Client: The target is a Tyr recombinase domain-containing protein from Actinomycetes. Its site is a mostly helical surface where glycines and alanines lie among larger hydrophobic and charged residues.

Target sequence: MKVLDAMAEEYVRDQRPANTTRAYAADWKVWVRYVTDLGIPEDSATAGALVGFVVWLEKQDAAPSTIDRRLTGAVVGLRQRGAEPAKAVTSAARAALNGYRRRLAEAGEKRGRGEAAAMTIKDLRAMSAACPDTLSGVRDRAVMLLAFSIAGRRSEVAALLVSDIVEAPEGLVVTVRTGKTGGRTVAVPYGSHEGTCPVRAWRAWLAASGITGGPALRRIDRHGRVLGGLTGQSVGTIITKAGERAGVAAHLTGHSARAGLATEARRAGHDVKTISAHTGHAPNSAVLFRYMRTVDQWSDNAAAGIGL

Starting minibinder, 67 residues: GKEEILKIYDKMEAEMTAKLMRMAKTLMDILMEQGSKSPEFKKVRKEFFEFSREFYQMIEEMEAVEQ

The predicted pose of the binder on its target:
């Protein structure tokens, strides 16, 4: 597809919303291949046809953003041919796409964790205490305490800018950027334990590094020079090595911080609405529900308190 | 009341959408494994699109209630 020059011209000359005619011609061809493969008419504007299209693309491992564009192209093409799907039909197809987004997010968290357990407050204390009194140790403390406190994915932690972290009287207000879906704002209060306070760890890193802008969390060379931003892989490696250094029994990964916040917040008695707002999980997230059940299975157990 | 009836239809819509997605996954697995000429594919496709028509009928009923 020779889209590059056309996209560049459209972007520079005219910033109008994506137009139906030119922008989606290639997407319509994909719809036509789909309906041909299924043996259904190309003007099939039913919930089955559109939901089926999303699933058909999912089975080919298409990215969610690609499916979004393909689905829009199908709807636009059907409209142009007098067969525009009903609103409820397109809503069903969007629900299927959102389900796929959630499954990919859950699968990515599982791959990232490796067999790692959720990081605990006890783990964090041991890890913080074991960080060396060096520039890289001060950075590593900030990495893991920020990652835990914002319940951040390793990519979100790596993407933090200094400007994303704003001091307030009660702690930090952190803008967590999440791919193209936007992000969330997280309030991070002062910790009650000096060695695991994310606000103090952030301030110590700023003071030691001397940074005033750009990537919040940086690579450091062997001469102690502060370089550019960390990758998500490096954030994960920092957390894994910090756990090993501290003798933490569980294998920790970059995803252990996010799982850890959810489980520790539930253990402290926070409800699912509070936790999901902080973590950015959908309230009906299967992953979030699993963390809640892991904690709740003992505190809200049907066999408990019945006289056994 | 009208609002209580529409909430019932909202729940039905969510349940039928979930079922439609499950049936679609089965249909696409069969398509990829056996191809579109398979008798099993044609049977499951027919069942899938029969259920899709039931979804549309439910939506029409809901829209009539909203009016």
């Amino acid at each position: 597809m020779k889209v590059l020059d056309a996209m560049a011209e459209e972007y520079v000359r005219d910033q109008r919303p994506a137009n139906t005619t030119r922008a989606y011609a290639a997407d319509w061809k994909v719809w036509v291949r789909y309906v041909t493969d299924l043996g259904i008419p190309e003007d099939s504007a039913t919930a089955g046809a559109l939901v089926g299209f999303v699933v058909w693309l999912e089975k080919q491992d298409a990215a969610p953003s690609t499916i979004d564009r393909r689905l829009t192209g199908a709807v636009v093409g059907l409209r142009q041919r007098g067969a525009e799907p009903a609103k409820a039909v397109t809503s069903a197809a969007r629900a299927a796409l959102n389900g796929y987004r959630r499954r990919l997010a859950e699968a990515g968290e599982k791959r990232g964790r490796g067999e790692a357990a959720a990081m605990t407050i006890k783990d964090l204390r041991a890890m913080s205490a074991a960080c060396p009194d060096t520039l890289s140790g001060v950075r590593d403390r900030a990495v893991m305490l920020l990652a835990f406190s914002i319940a951040g994915r390793r990519s979100e932690v790596a993407a933090l800018l200094v400007s994303d972290i704003v001091e307030a009287p009660e702690g930090l207000v952190v803008t967590v950027r999440t791919g193209k879906t936007g992000g969330r704002t997280v309030a991070v209060p002062y910790g009650s334990h000096e060695g695991t306070c994310p606000v103090r760890a952030w301030r110590a890193w700023l003071a030691a590094s001397g940074i005033t802008g750009g990537p919040a969390l940086r690579r450091i060379d062997r001469h102690g020079r502060v370089l550019g931003g960390l990758t998500g892989q490096s954030v994960g490696t920092i957390i894994t090595k910090a756990g090993e250094r501290a003798g933490v029994a569980a294998h920790l990964t970059g995803h252990s911080a996010r799982a850890g916040l959810a489980t520790e917040a539930r253990r402290a008695g926070h409800d699912v609405k509070t936790i999901s707002a902080h973590t950015g999980h959908a309230p009906n997230s299967a992953v979030l529900f699993r963390y809640m059940r892991t904690v709740d299975q003992w505190s809200d157990n049907a066999a408990a308190g019945i006289g056994l | 009341g009208k609002e209580e009836i529409l909430k019932i239809y909202d729940k039905m819509e969510a349940e039928m959408t979930a079922k439609l997605m499950r049936m679609a996954k089965t249909l696409m697995d069969i398509l990829m494994e056996q191809g579109s000429k398979s008798p099993e594919f044609k049977k499951v496709r027919k069942e899938f699109f029969e259920f899709s028509r039931e979804f549309y009928q439910m939506i029409e009923e809901m829209e009539a209630v909203e009016q």

How are the variants judged?

Consultant: Each is built on the running best and ranked against it. The structures are predictions, and the outcomes are computed from their interfaces rather than measured.

Client: What does F48Y do? In the binder's second helix, Phe48 rests against target Gly48.

Consultant: It is predicted to boost binding and becomes the running best. Tyr48 keeps that contact and adds hydrogen bonds to the backbone of target Gly48 and Gly52. Glycines leave their backbone accessible, which may suit the new hydroxyl.

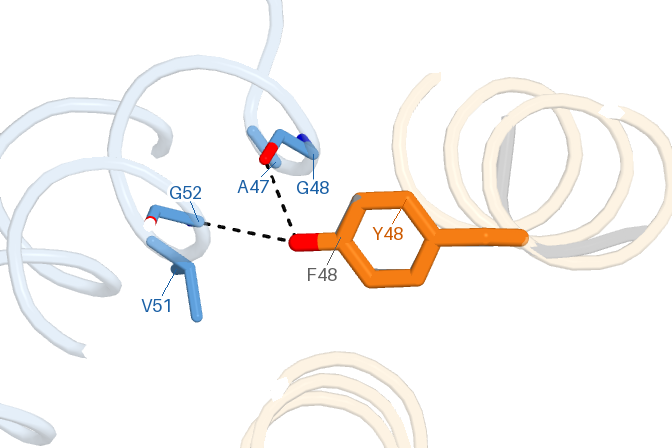
F48Y beside target Gly48 and Gly52, with the old side chain gray, the new one orange and target residues blue. Dashes in these pictures mark polar contacts in a single prediction; only those that persist from model to model count as bonds in the text.

Client: And K25H? Lys25, in the binder's first helix, lies against target Val55 and Lys59, near the similarly charged Arg103.

Consultant: The variant ranks about the same, so it is not kept. His25 preserves the packing and hydrogen-bonds to Lys59, while binder Met32 shifts from target Lys59 to Trp56. Any relief of charge repulsion seems insufficient alone.

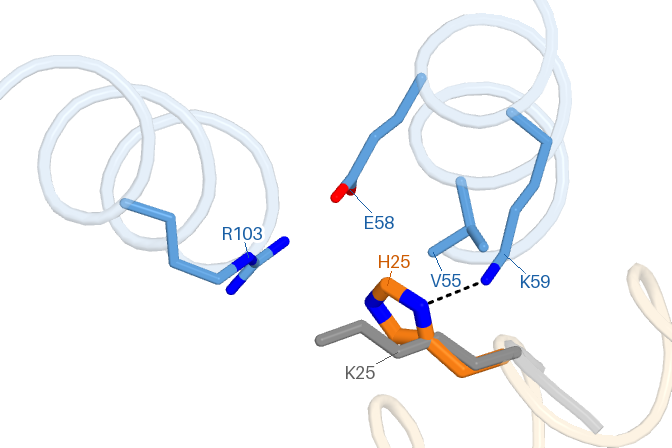
K25H with target Val55, Glu58, Lys59 and Arg103.

Client: Binder Arg45 hydrogen-bonds to the backbone of target Leu38. How does R45I fare?

Consultant: Predicted binding is essentially unchanged, and the running best stands. Ile45 cannot make that side-chain bond but packs against Leu38, perhaps an even trade.

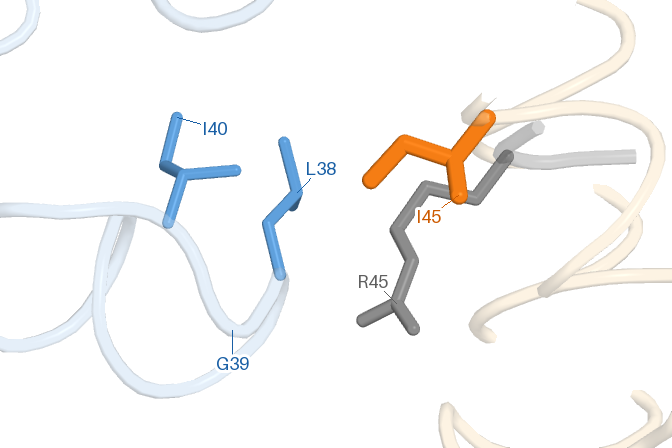
R45I with target Leu38, Gly39 and Ile40.

Client: What about F41I? Phe41, on the binder's second helix, also meets target Leu38.

Consultant: This mutation is predicted to diminish binding, so Phe41 stays. Ile41 makes no lasting contact. Binder Met21, Met28 and Leu31 gain contacts, but Thr17 loses target Ala92, and Leu20 loses target Ala47 and Gly48. The shorter, branched side chain probably cannot reach Leu38, letting the binder settle differently.

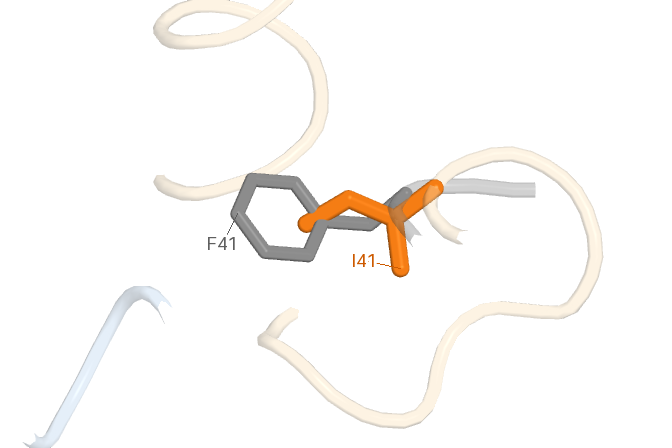
F41I, with the old binder overlaid on the new pose.

Client: Binder Ser52 hydrogen-bonds to the backbone of target Gly48. What happens with S52H?

Consultant: It ranks far lower and is dropped. His52 still bonds to that backbone and presses against target Ala47 and Gly48, but binder Thr17 loses Ala92 and Leu20 loses Gly48. A ring in place of a small serine likely props apart surfaces that otherwise sit close.

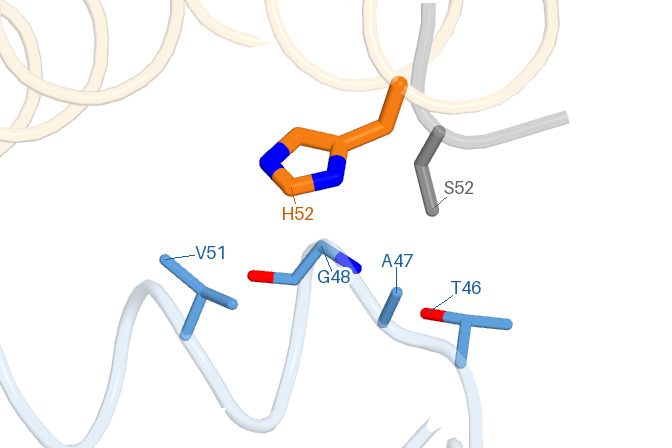
S52H with target Thr46, Ala47, Gly48 and Val51.

Client: And F49T? Binder Phe49 covers target Leu38, Ile40, Gly48 and Ala49.

Consultant: The ranking hardly moves, and Phe49 is retained. Thr49 has no persistent contact with the target, so the ring apparently contributes less than its broad packing suggests.

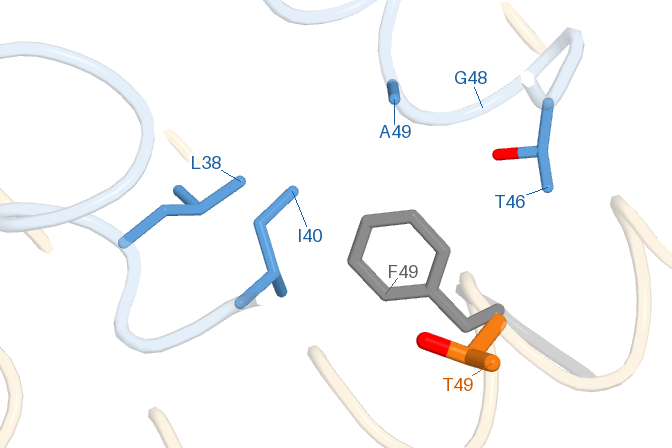
F49T with target Leu38, Ile40, Gly48 and Ala49.

Client: What of L27A with D29P? In the binder's first helix, Leu27 touches target Leu38, and Asp29 forms a salt bridge with target Lys59.

Consultant: The pair comes out about level and is not carried forward. Ala27 loses contact, and Pro29 simply rests against Lys59. Among other shifts, binder Leu31 picks up target Leu38 as Met28 leaves it. Proline usually strains a helix, so repacking may be compensating, but the mutations' effects cannot be separated.

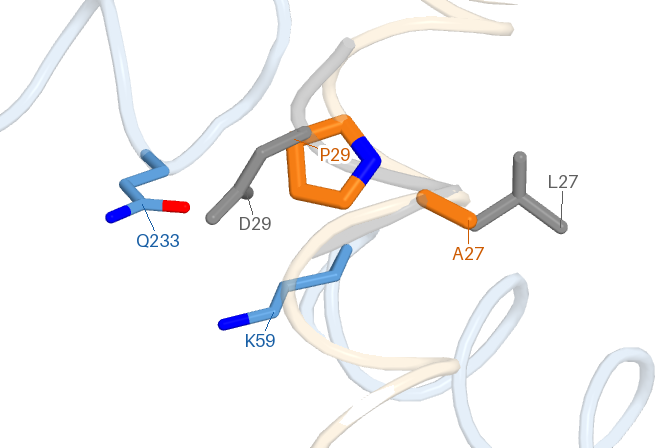
L27A and D29P with target Lys59 and Gln233, the old binder overlaid on the new pose.

Client: How about E13D with M28H? Binder Glu13 grazes target Ala88, while Met28 nestles among target Leu38, Gly52, Val55 and Trp56.

Consultant: Together they are predicted to diminish binding sharply, and neither is kept. Asp13 has no stable contact. His28 hydrogen-bonds to the Gly52 backbone and meets Val55, Trp56 and Lys59, but not Leu38. Binder Thr17 and Met32 also lose contacts. I suspect a rigid, polar ring fits this hydrophobic patch less well than flexible methionine, though E13D may share the blame.

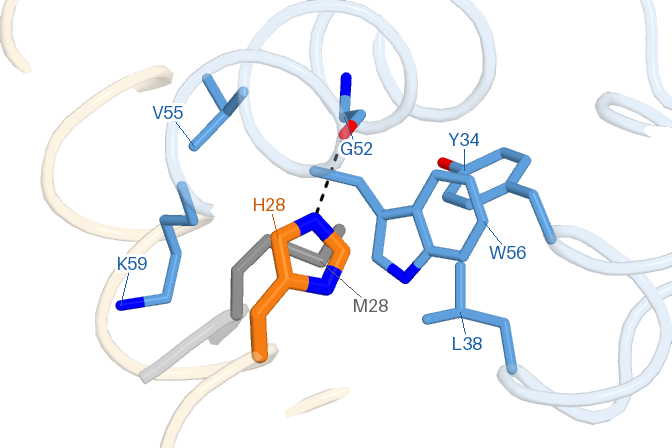
M28H with target Leu38, Gly52, Val55, Trp56 and Lys59.

Client: And D29L with F41L? Binder Asp29 pairs with target Lys59, and Phe41 leans on target Leu38.

Consultant: This variant ranks lower and is set aside. Leu29 only brushes Lys59, and Leu41 skims target Asp37 and Leu38. Contacts appear elsewhere, but binder Thr17 again loses Ala92. Since F41I also ranks lower, while the Pro29 variant tolerates losing the salt bridge, the missing ring is the likelier cause.

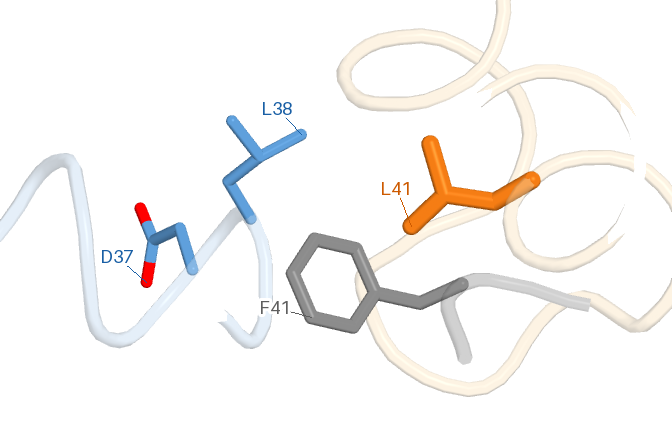
F41L with target Asp37 and Leu38.

Client: Met21, in the binder's first helix, sits on target Ala96. What does M21W do?

Consultant: It makes no appreciable difference to the ranking and is not adopted. Trp21 keeps Ala96 and reaches target Arg103. Binder Glu13 gains a salt bridge with target Arg222, and Glu66 a hydrogen bond to target His223. The contacts do not explain why these additions bring no gain.

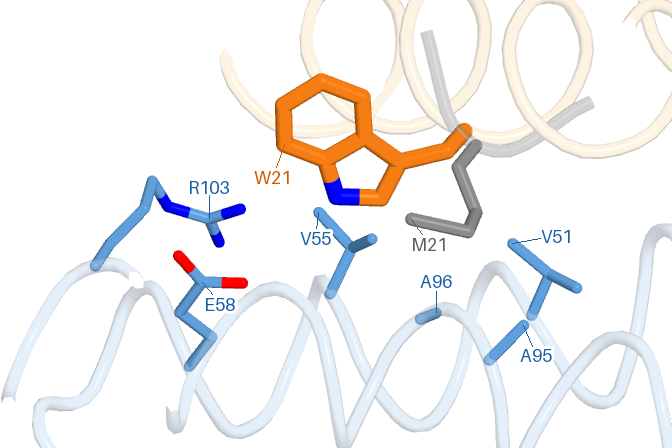
M21W with target residues including Ala95, Ala96 and Arg103.

Client: What about M21I with K25H? Binder Met21 touches target Ala96, and Lys25 meets target Val55 and Lys59 near Arg103.

Consultant: The combination is predicted to boost binding, and both mutations join the running best. Ile21 contacts target Ala95 as well as Ala96. His25 keeps its position's packing and hydrogen-bonds to Lys59, which binder Met32 leaves. Because K25H alone is neutral, Ile21 seems to make the difference, by itself or together with His25. Its compact, branched shape may fit well over the alanines.

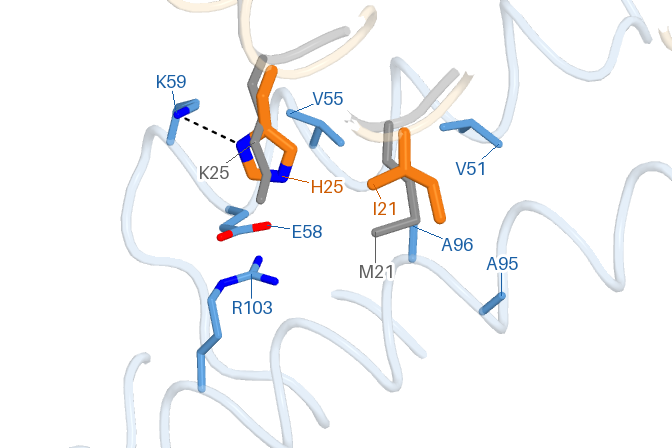
M21I and K25H with target Val55, Lys59, Ala95, Ala96 and Arg103.

Client: And M62K? Met62, late in the binder's second helix, has no regular contact with the target.

Consultant: It ranks higher and becomes the running best. Lys62 has no regular contact either, so the interface offers no explanation. Lysine might suit a solvent-facing spot, but that is conjecture.

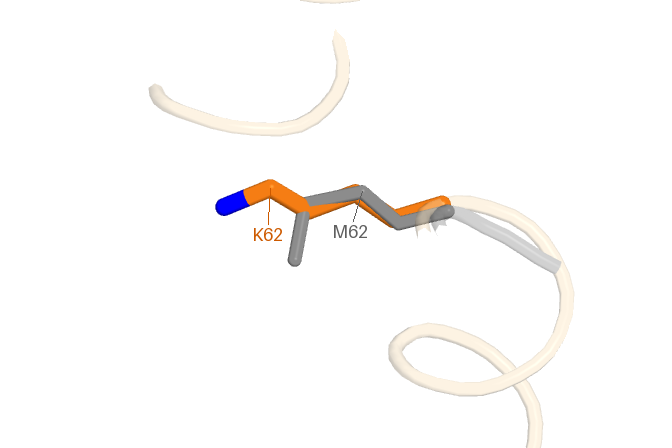
M62K, with no target residue near enough to draw.

Client: How does F49N fare, given that binder Phe49 lies across target Leu38, Ile40, Gly48 and Ala49?

Consultant: Predicted binding holds about steady, leaving the running best in place. The small, polar Asn49 gives up those contacts, which again suggests that this packing is dispensable.

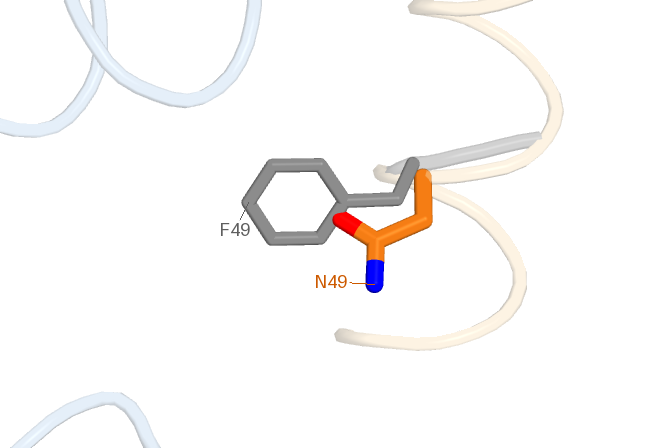
F49N, with the old binder superimposed on the new pose.

Client: Binder Met32 can lie against target Lys59. What about M32Q?

Consultant: The two rank about equally, so Met32 stays. Gln32 hydrogen-bonds to the backbone of Lys59, apparently replacing the packing with a polar contact of similar worth.

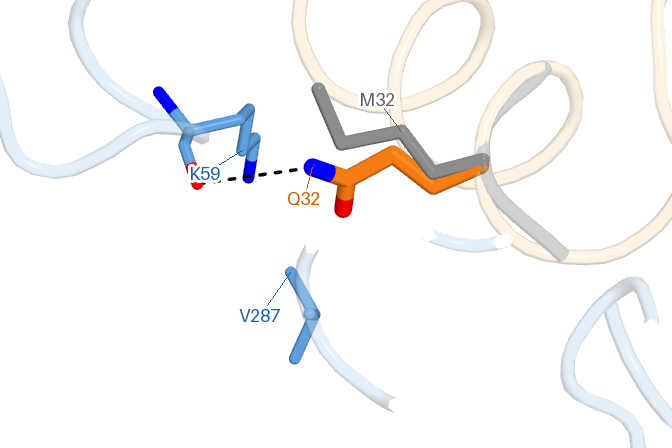
M32Q with target Lys59 and Val287, the old binder overlaid on the new pose.

Client: And F49I, replacing the binder ring that spans target Leu38, Ile40, Gly48 and Ala49?

Consultant: It is roughly a tie, and the mutation is not kept. Ile49 makes only glancing contact with Ile40. With threonine, asparagine and isoleucine all tolerated, neither aromaticity nor hydrophobicity appears essential here.

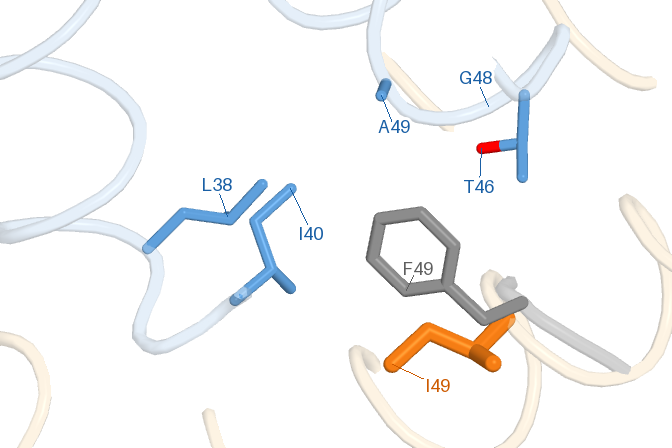
F49I with target Leu38, Ile40, Gly48 and Ala49.

Client: What does Y48F do? Binder Tyr48 rests on target Gly48 and hydrogen-bonds to the backbone there and at Gly52.

Consultant: This reversal ranks about the same, and Tyr48 remains. Phe48 keeps the packing without the hydrogen bonds. The hydroxyl's earlier advantage may therefore depend on the rest of the binder, mattering less once the other mutations are present.

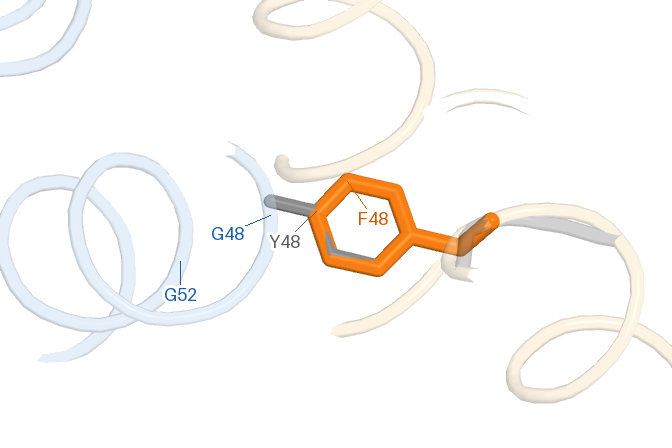
Y48F with target Gly48 and Gly52, the old binder overlaid on the new pose.

Client: And I5T? Ile5, early in the binder's first helix, makes no sustained contact with the target.

Consultant: Predicted binding is much the same, so Ile5 stays. Thr5 does not engage the target either, probably because this position lies outside the interface.

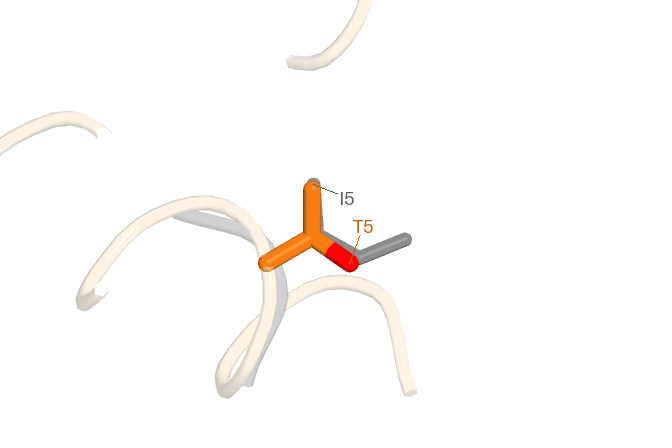
I5T, with no target residue close enough to show.

Client: Which design is best overall?

Consultant: The one carrying M21I, K25H, F48Y and M62K. It ranks far higher than the start, and its interface is predicted with confidence.

Its sequence: GKEEILKIYDKMEAEMTAKLIRMAHTLMDILMEQGSKSPEFKKVRKEYFEFSREFYQMIEEKEAVEQ

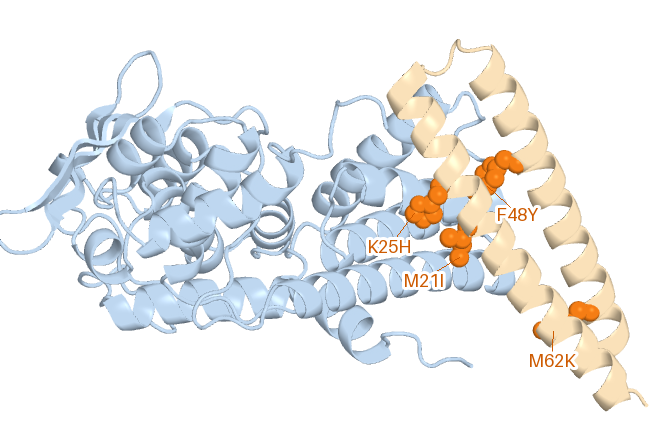
The final complex, with the target pale blue, the binder pale orange and side chains that differ from the start as orange spheres.

Client: So what does this target want from a binder?

Consultant: The predictions favor close, largely hydrophobic packing from both binder helices. On the first, Thr17 and Leu20 cover target Ala92 and the patch around Gly48, and Thr17 loses its contact in every lower-ranked variant. Compact Ile21 over target Ala95 and Ala96 is favored alongside His25 at target Lys59. Flexible, nonpolar Met28 appears to suit the patch at target Val55 and Trp56.

On the second helix, they favor aromatic Phe41 against target Leu38 and small Ser52 against the Gly48 backbone. Binder Tyr48 reaches the target's glycine backbones, though its hydroxyl is not always needed, and Lys62 is preferred without a contact to explain it. Binder positions 32, 45 and 49 tolerate the substitutions tried.

The predictions argue against a bulky ring at binder position 52, a smaller aliphatic residue at 41 and, less certainly, a polar ring at 28. A new hydrogen bond or extra contact is no guarantee of a higher rank, so check what the rest of the interface gives up for it.